# Nanobody substitutions against a Cytophaga Fe-S cluster formation protein

This site on the Fe-S cluster formation protein from Cytophaga mixes oily side chains with lysines and exposed backbone. A binder has to cover the nonpolar surface without stranding polar groups away from water.

Target: MPAFHQSILPLSITQLALNQIAFIKATKNIPEGYGLRVGVRGSGCSGTSFVLGFDQKKDGDNEYLVEGLPVYIEKKHVLYVAGVELDYEDSEEVTGFIFNTDAPA

Starting nanobody: EVQLVESGGGLVQPGGSLRLSCAASGRTSRILVMGWFRQAPGQEREFVALIENIDGSTDYSDSAKGRFTISRDNAKNTVYLQMNSLKPEDTGVYFCAALAVVGGNRRYWGQGTQVTVSS

The predicted pose of the binder on its target:
């Protein structure tokens, strides 16, 4: 059988985003064994938006490992997030995680 | 690069069936996942189905479960969507999508094929 943990992460995560995720995980009492969930939410008239959270692996997830951080993405979300960049912004106008959706040619 | 070409769309009556095809060309050995999205007028593209190349595992939207089946012919680098029990709500442009590693992880789209379910 093929190894089930050899999936390649479908999105990119900048070092700034990784640093902030690690900081939050270390300071906010995130339970041991939790990883980063990247997904989409939405239906109907509001459209689709990206979401982040800390969560355990669930049925239907693909599992990835990014610099020691487990990342979980539902299989049905993989093609939504493919080619997206997760960044972190800390400026006067915006503070928080940003999803950049510009795909290179 | 990866190119995706859909075919098989058309006009069909409610309750009918269609089989969509998506032929991949280019660096097809780099493809990890293929799937189908659809877009009705005035709405965003929505997920329909996917199949992963490594193990053939599949997933479906709630509206597709039980009516649509995704499959792959590895020899032809082609993915199919068998659509049964079609409803007017299934009307839209169906897009093939792929995730591939070509210098980096990239998502590719086809040009789309129109499916119209109408009496």
């Amino acid at each position: 059988m093929p190894a089930f943990h050899q999936s390649i992460l479908p999105l990119s995560i900048t070092q700034l985003a990784l640093n902030q995720i690690a900081f939050i995980k270390a300071t906010k009492n995130i339970p041991e064994g939790y990883g980063l969930r990247v997904g989409v939410r939405g239906s109907g008239c509001s459209g689709t938006s990206f979401v982040l959270g800390f969560d355990q692996k669930k049925d239907g997830d693909n599992e990835y490992l990014v610099e020691g951080l487990p990342v979980y993405i539902e299989k049905k979300h993989v093609l939504y997030v493919a080619g997206v960049e997760l960044d972190y912004e800390d400026s006067e106008e915006v503070t928080g995680f940003i999803f950049n959706t510009d795909a290179p040619a | 690069e990866v190119q995706l070409v859909e075919s098989g769309g058309g006009l069909v009556q409610p309750g009918g069936s269609l089989r969509l095809s998506c032929a991949a060309s280019g660096r097809t050995s780099r493809i990890l996942v293929m799937g189908w999205f659809r877009q009705a007028p005035g709405q965003e593209r929505e997920f329909v189905a996917l199949i992963e190349n490594i193990d053939g595992s599949t997933d479906y939207s709630d509206s597709a479960k039980g009516r649509f089946t995704i499959s792959r012919d590895n020899a032809k680098n082609t993915v199919y969507l068998q659509m049964n029990s079609l409803k007017p709500e299934d009307t839209g442009v169906y897009f093939c999508a792929a995730l591939a590693v070509v210098g980096g992880n990239r998502r590719y789209w086809g040009q789309g094929t129109q499916v119209t379910v109408s009496s």

Numbering runs sequentially along each chain, without an antibody scheme. The binder's framework F37 and F47 rest against target Y80 in a short helix, while its CDR3 reaches the loop around target P10. All structures and outcomes here come from computation, with no experimental testing. Each candidate is compared with the parent, the best design up to that point.

## E52D + L99F

Binder E52 in CDR2 forms a salt bridge with target K75 and a hydrogen bond with target N62. L99 in CDR3 lies against target P10 and A82. Predicted affinity is higher, and this candidate becomes the parent.

The shorter D52 has no lasting contact, F99 keeps both partners, and binder E44 gains a hydrogen bond to target T48. The ring may cover the nonpolar patch better, but neither substitution is isolated.

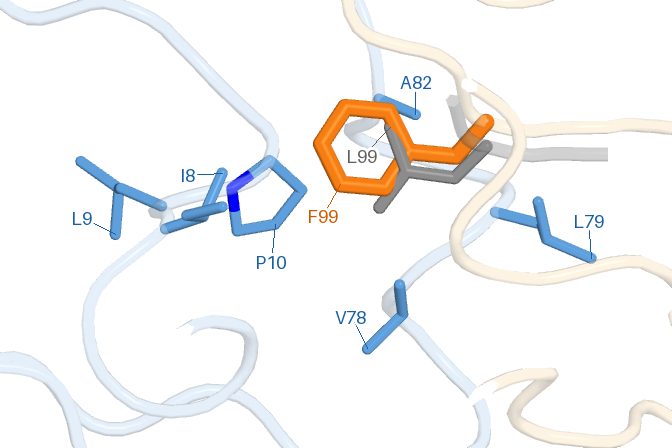
L99F near target P10 and A82, with the old side chain gray, the new one orange and target residues blue. Here and below, any dashes link polar atoms that lie close in one sampled model; the discussion ignores those that don't recur across predictions.

## Y108T

Y108 in CDR3 has no stable contact with the target. The candidate comes out behind in the prediction and is dropped.

T108 makes none either, although binder L50 now meets target K75. The contacts do not explain the loss; the tyrosine may support the loop.

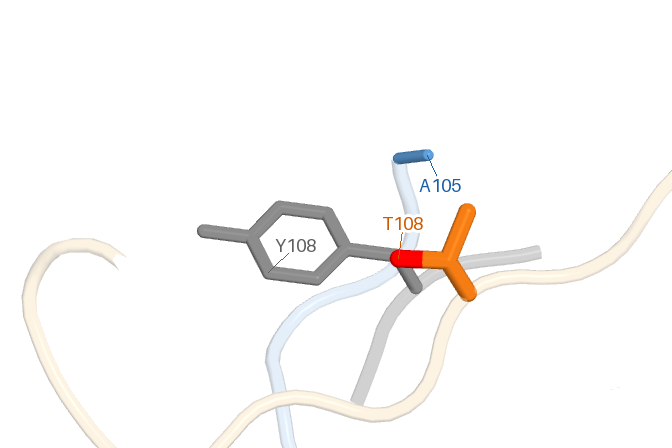
Y108T near target A105.

## D55E + R107Y

D55 in CDR2 makes no consistent contact. R107 in CDR3 hydrogen-bonds to the backbone of target L79 and Y80 and lies against target A82. The modelled interaction gets much weaker, so the parent stays.

No reliable binding arrangement emerges. Tyrosine cannot reproduce arginine's multiple hydrogen-bond donors, a plausible cause, though D55E may contribute.

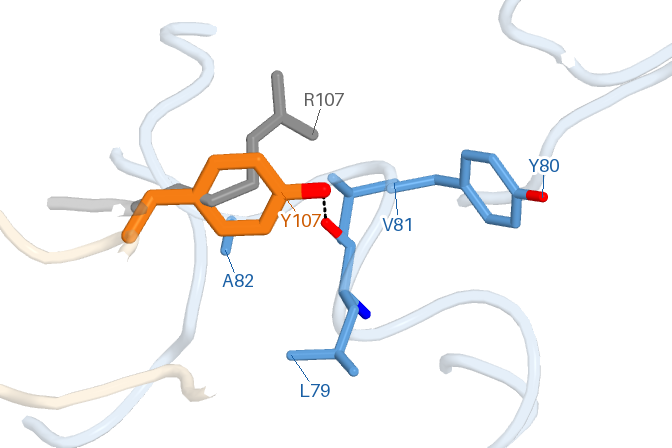
R107Y beside target L79, Y80 and A82.

## V33I + I54W

V33 in CDR1 rests on target L79, and I54 in CDR2 grazes target F4. The pair is predicted to be harmful and is discarded.

I33 adds target V78, and W54 reaches target P2 and H5. Binder L50 and R106 also gain contacts, but binder N105 loses its hydrogen bond to the target L9 backbone. The added bulk may shift the binder unfavorably.

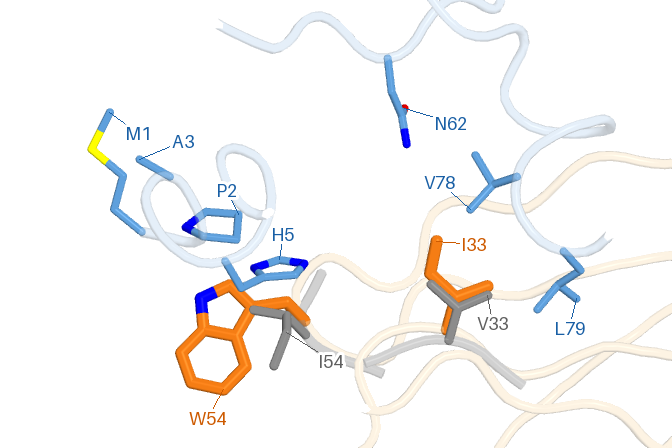
V33I and I54W with target P2, H5, V78 and L79.

## L32M + R106K

L32 in CDR1 contacts target I8, while R106 in CDR3 skims target G83 and A105. This candidate comes out ahead in the prediction and replaces the parent.

M32 stays on target I8, K106 brushes target G83, and binder E44 loses the hydrogen bond it had gained. Nothing in these contacts clearly accounts for the improvement.

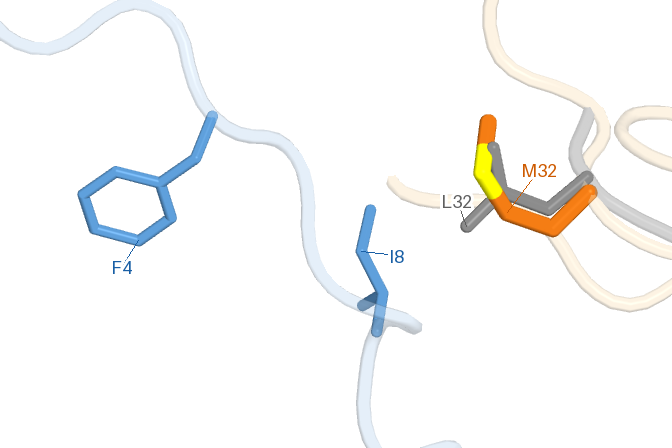
L32M beside target F4 and I8.

## S57A + N105D

S57 in CDR2 lightly touches target K75. N105 in CDR3 hydrogen-bonds to the target L9 backbone and leans on target P10. Predicted affinity is far lower, and both substitutions are rejected.

Neither new residue holds a contact. Aspartate lacks asparagine's side-chain donor and brings charge to a nonpolar loop, which could explain the drop, though S57A is not tested separately.

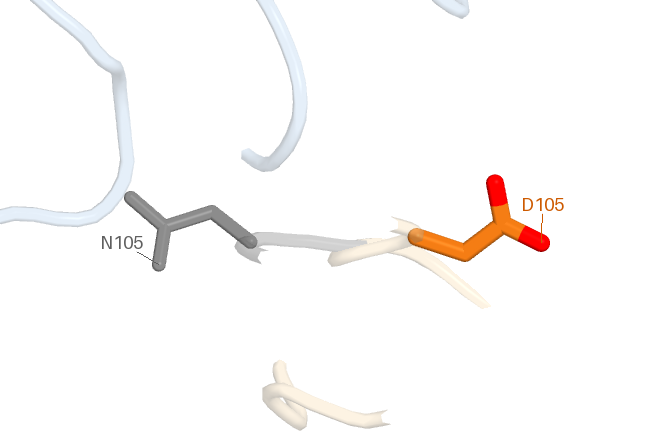
N105D, with the old binder laid onto the new pose and no target residue near enough to draw.

## N105P

The parent's N105 in CDR3 contacts the target L9 backbone and P10. With proline there, the modelled interaction gets stronger, making this the new parent.

P105 gives up the hydrogen bond and nestles against target P10 and L11. Its compact nonpolar ring probably suits that surface and may also stiffen CDR3.

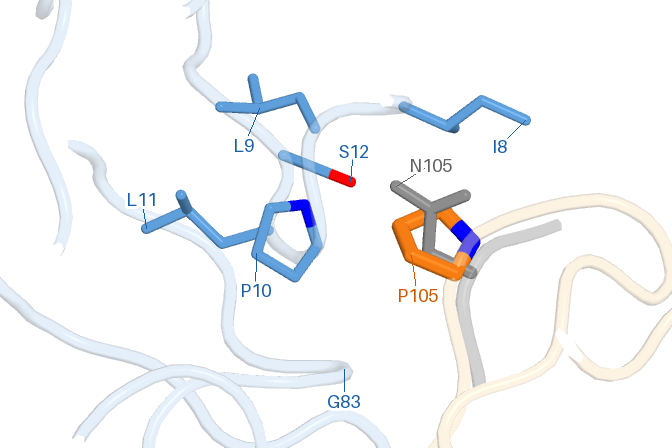
N105P beside target L9, P10 and L11.

## R30S + M32L

In CDR1, R30 has no regular partner and M32 sits on target I8. The pair is predicted to be harmless but brings no gain, so the parent stands.

S30 remains free, and L32 contacts target I8 as before. Either nonpolar side chain seems adequate there.

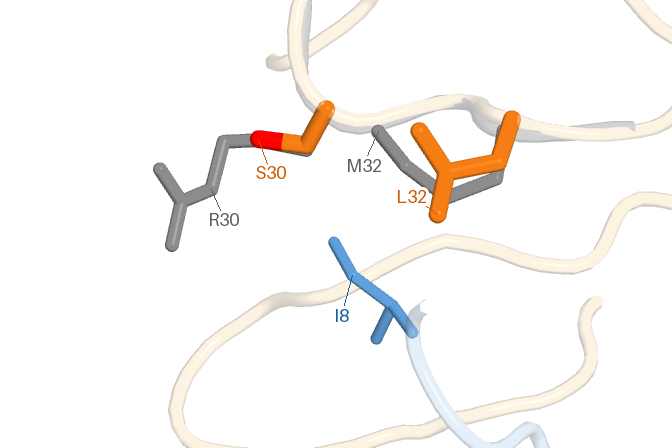
R30S and M32L, shown with target I8.

## F99L + P105L

In CDR3, F99 now covers target I8, P10 and A82, and P105 meets target P10 and L11. The candidate falls far behind in the prediction and is set aside.

Its placement on the target is uncertain. Both positions remain nonpolar, so shape or loop rigidity probably matters beyond oiliness.

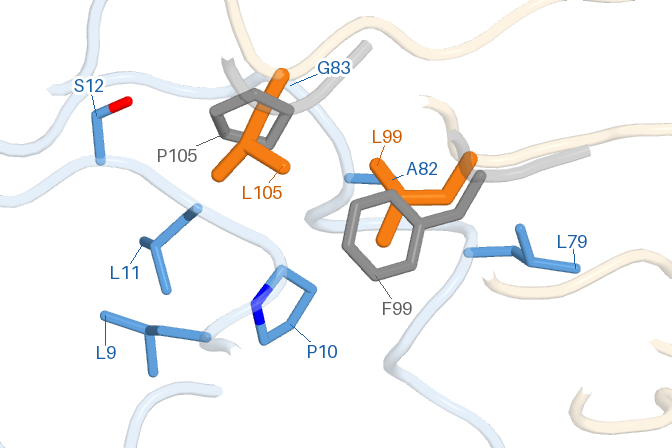
F99L and P105L with target P10, L11 and A82.

## D55P + S57P

In CDR2, D55 now lies against target H5, and S57 grazes target K75. Predicted affinity is lower, and the parent is retained.

P55 leaves target H5, P57 still brushes target K75, and binder L50 loses its contact with target L79. Two prolines may force CDR2 into a less suitable shape.

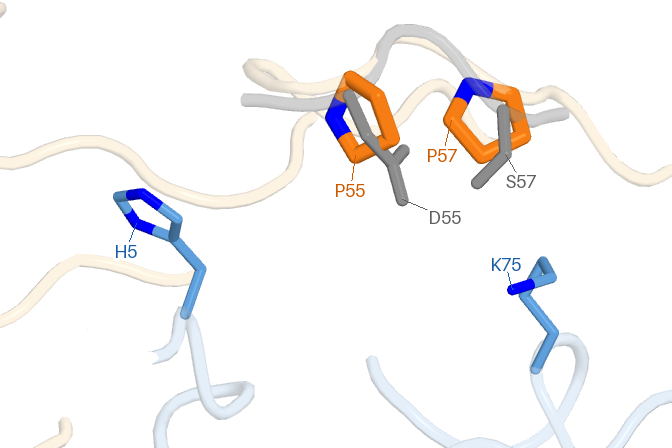
D55P and S57P with target H5 and K75.

## R107F

R107 in CDR3 bonds to the backbone of target L79 and Y80, alongside target A82. Phenylalanine is predicted to be very harmful and is not adopted.

No dependable complex is found. This single substitution points to arginine itself: a phenyl ring cannot donate hydrogen bonds to backbone carbonyls, as the guanidinium group presumably does.

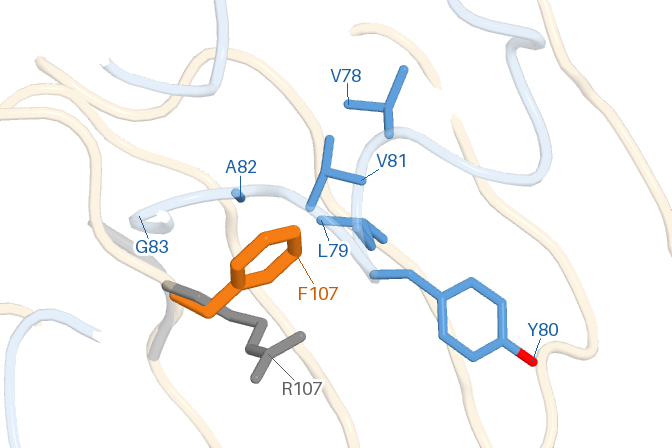
R107F, laid onto the parent's pose, beside target L79, Y80 and A82.

## V101N + V102I

In CDR3, V101 touches target I8, while V102 has no persistent contact. The modelled interaction is essentially unchanged, as is the choice of parent.

N101 still reaches target I8, and I102 stays unengaged. Position 101 may be exposed enough to accept a polar group.

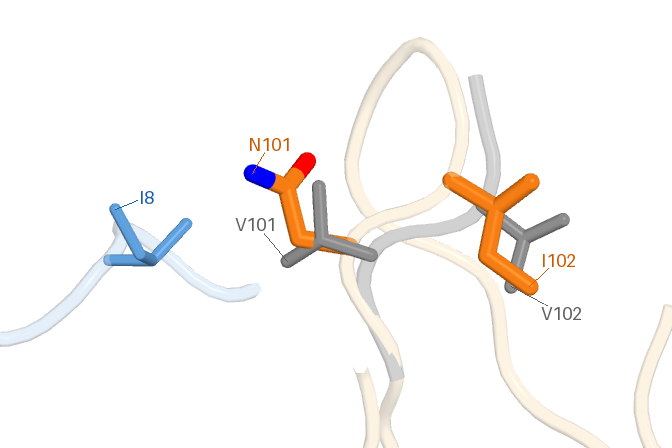
V101N and V102I with target I8.

## L50R + R107T

L50 in CDR2 rests on target L79, and R107 in CDR3 holds the backbone of target L79 and Y80. Predicted affinity drops sharply, and neither substitution is kept.

The binder has no convincing placement. Threonine is probably too short to replace arginine's bonds, and R50 would put charge against a leucine. Their shares cannot be separated.

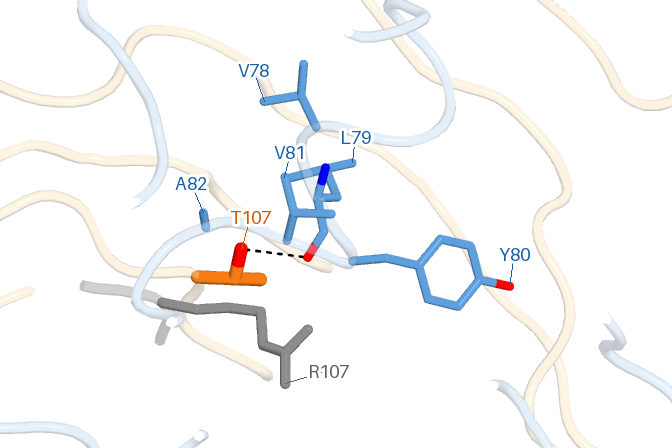
R107T beside target L79, Y80 and A82.

## F99L + K106R

In CDR3, F99 contacts target I8, P10 and A82, while K106 skims target A82 and G83. The candidate comes out level in the prediction, leaving the parent in place.

L99 keeps target P10 and A82 but loses I8; R106 grazes target G83 and D102. Leucine appears tolerable at 99, suggesting that P105L drove the earlier F99L + P105L loss.

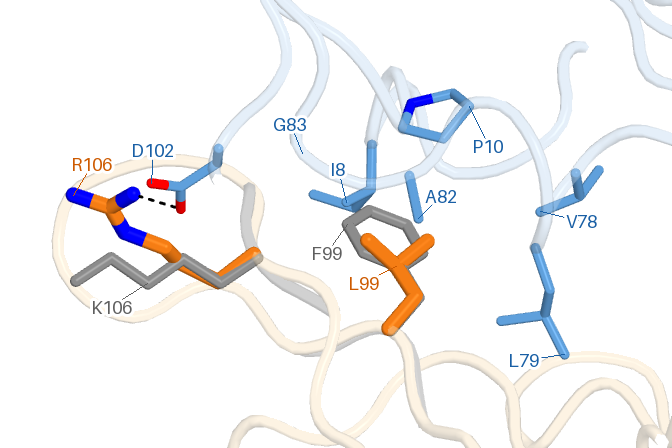
F99L and K106R with target I8, P10, A82, G83 and D102.

## V102I

V102 in CDR3 makes no sustained target contact. Isoleucine is predicted to be harmless, without benefit, and is not carried forward.

I102 also lacks a partner, so its extra carbon presumably has nothing to cover.

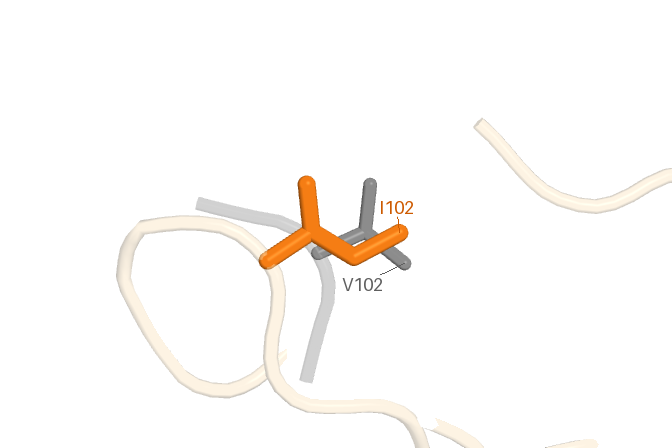
V102I, with no target residue close enough to draw.

## R30S

R30 in CDR1 does not steadily engage the target. Predicted affinity is about the same, and the parent remains.

S30 is equally uninvolved, suggesting that this charge matters little. The result also implies that M32L was roughly neutral in the earlier pair.

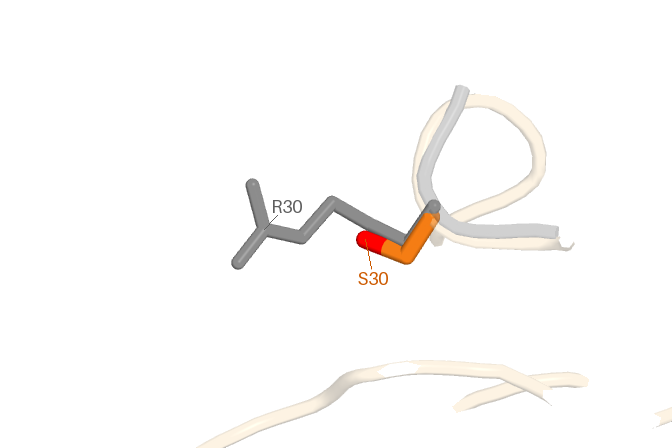
R30S, with no target residue in drawing range.

## M32Q + T58I

M32 in CDR1 lies on target I8, and T58 in CDR2 just reaches target K75. The prediction shows little difference, so the parent is kept.

Q32 only brushes target I8, and I58 has no lasting contact. Both positions appear peripheral.

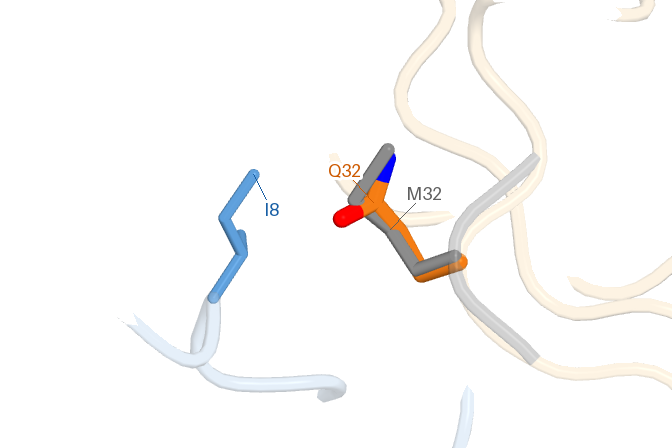
M32Q near target I8.

## The resulting design and what the target wants

The best design carries L32M + E52D + L99F + N105P + R106K. It comes out far ahead of the start in the prediction, with a moderately confident interface.

Final nanobody: EVQLVESGGGLVQPGGSLRLSCAASGRTSRIMVMGWFRQAPGQEREFVALIDNIDGSTDYSDSAKGRFTISRDNAKNTVYLQMNSLKPEDTGVYFCAAFAVVGGPKRYWGQGTQVTVSS

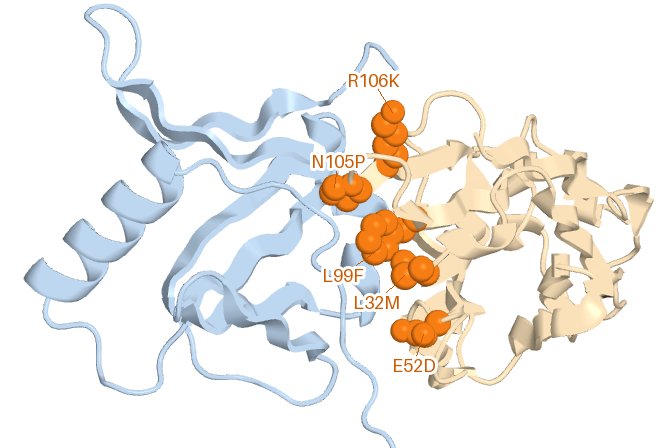
The final complex, with the target pale blue, the binder pale orange and side chains that differ from the start as orange spheres.

The predictions favor arginine at binder 107, bonding to the backbone of target L79 and Y80, and proline at binder 105, against target P10 and L11. Binder 99 suits a nonpolar side chain, phenylalanine or leucine, over target P10 and A82.

Binder V33, F37, F47 and L50 form a nonpolar bed for target L79 and Y80, while binder E44 bonds to target T48 and binder D62 pairs with target K76. These contacts persist in the final model, but none is tested in isolation. Binder 30, 32, 101 and 102 tolerate the substitutions tried.

The predictions argue most clearly against replacing binder R107, and also against Y108T. On weaker evidence from paired substitutions, they disfavor aspartate or leucine at 105, extra bulk at 33 and 54, and prolines at 55 and 57.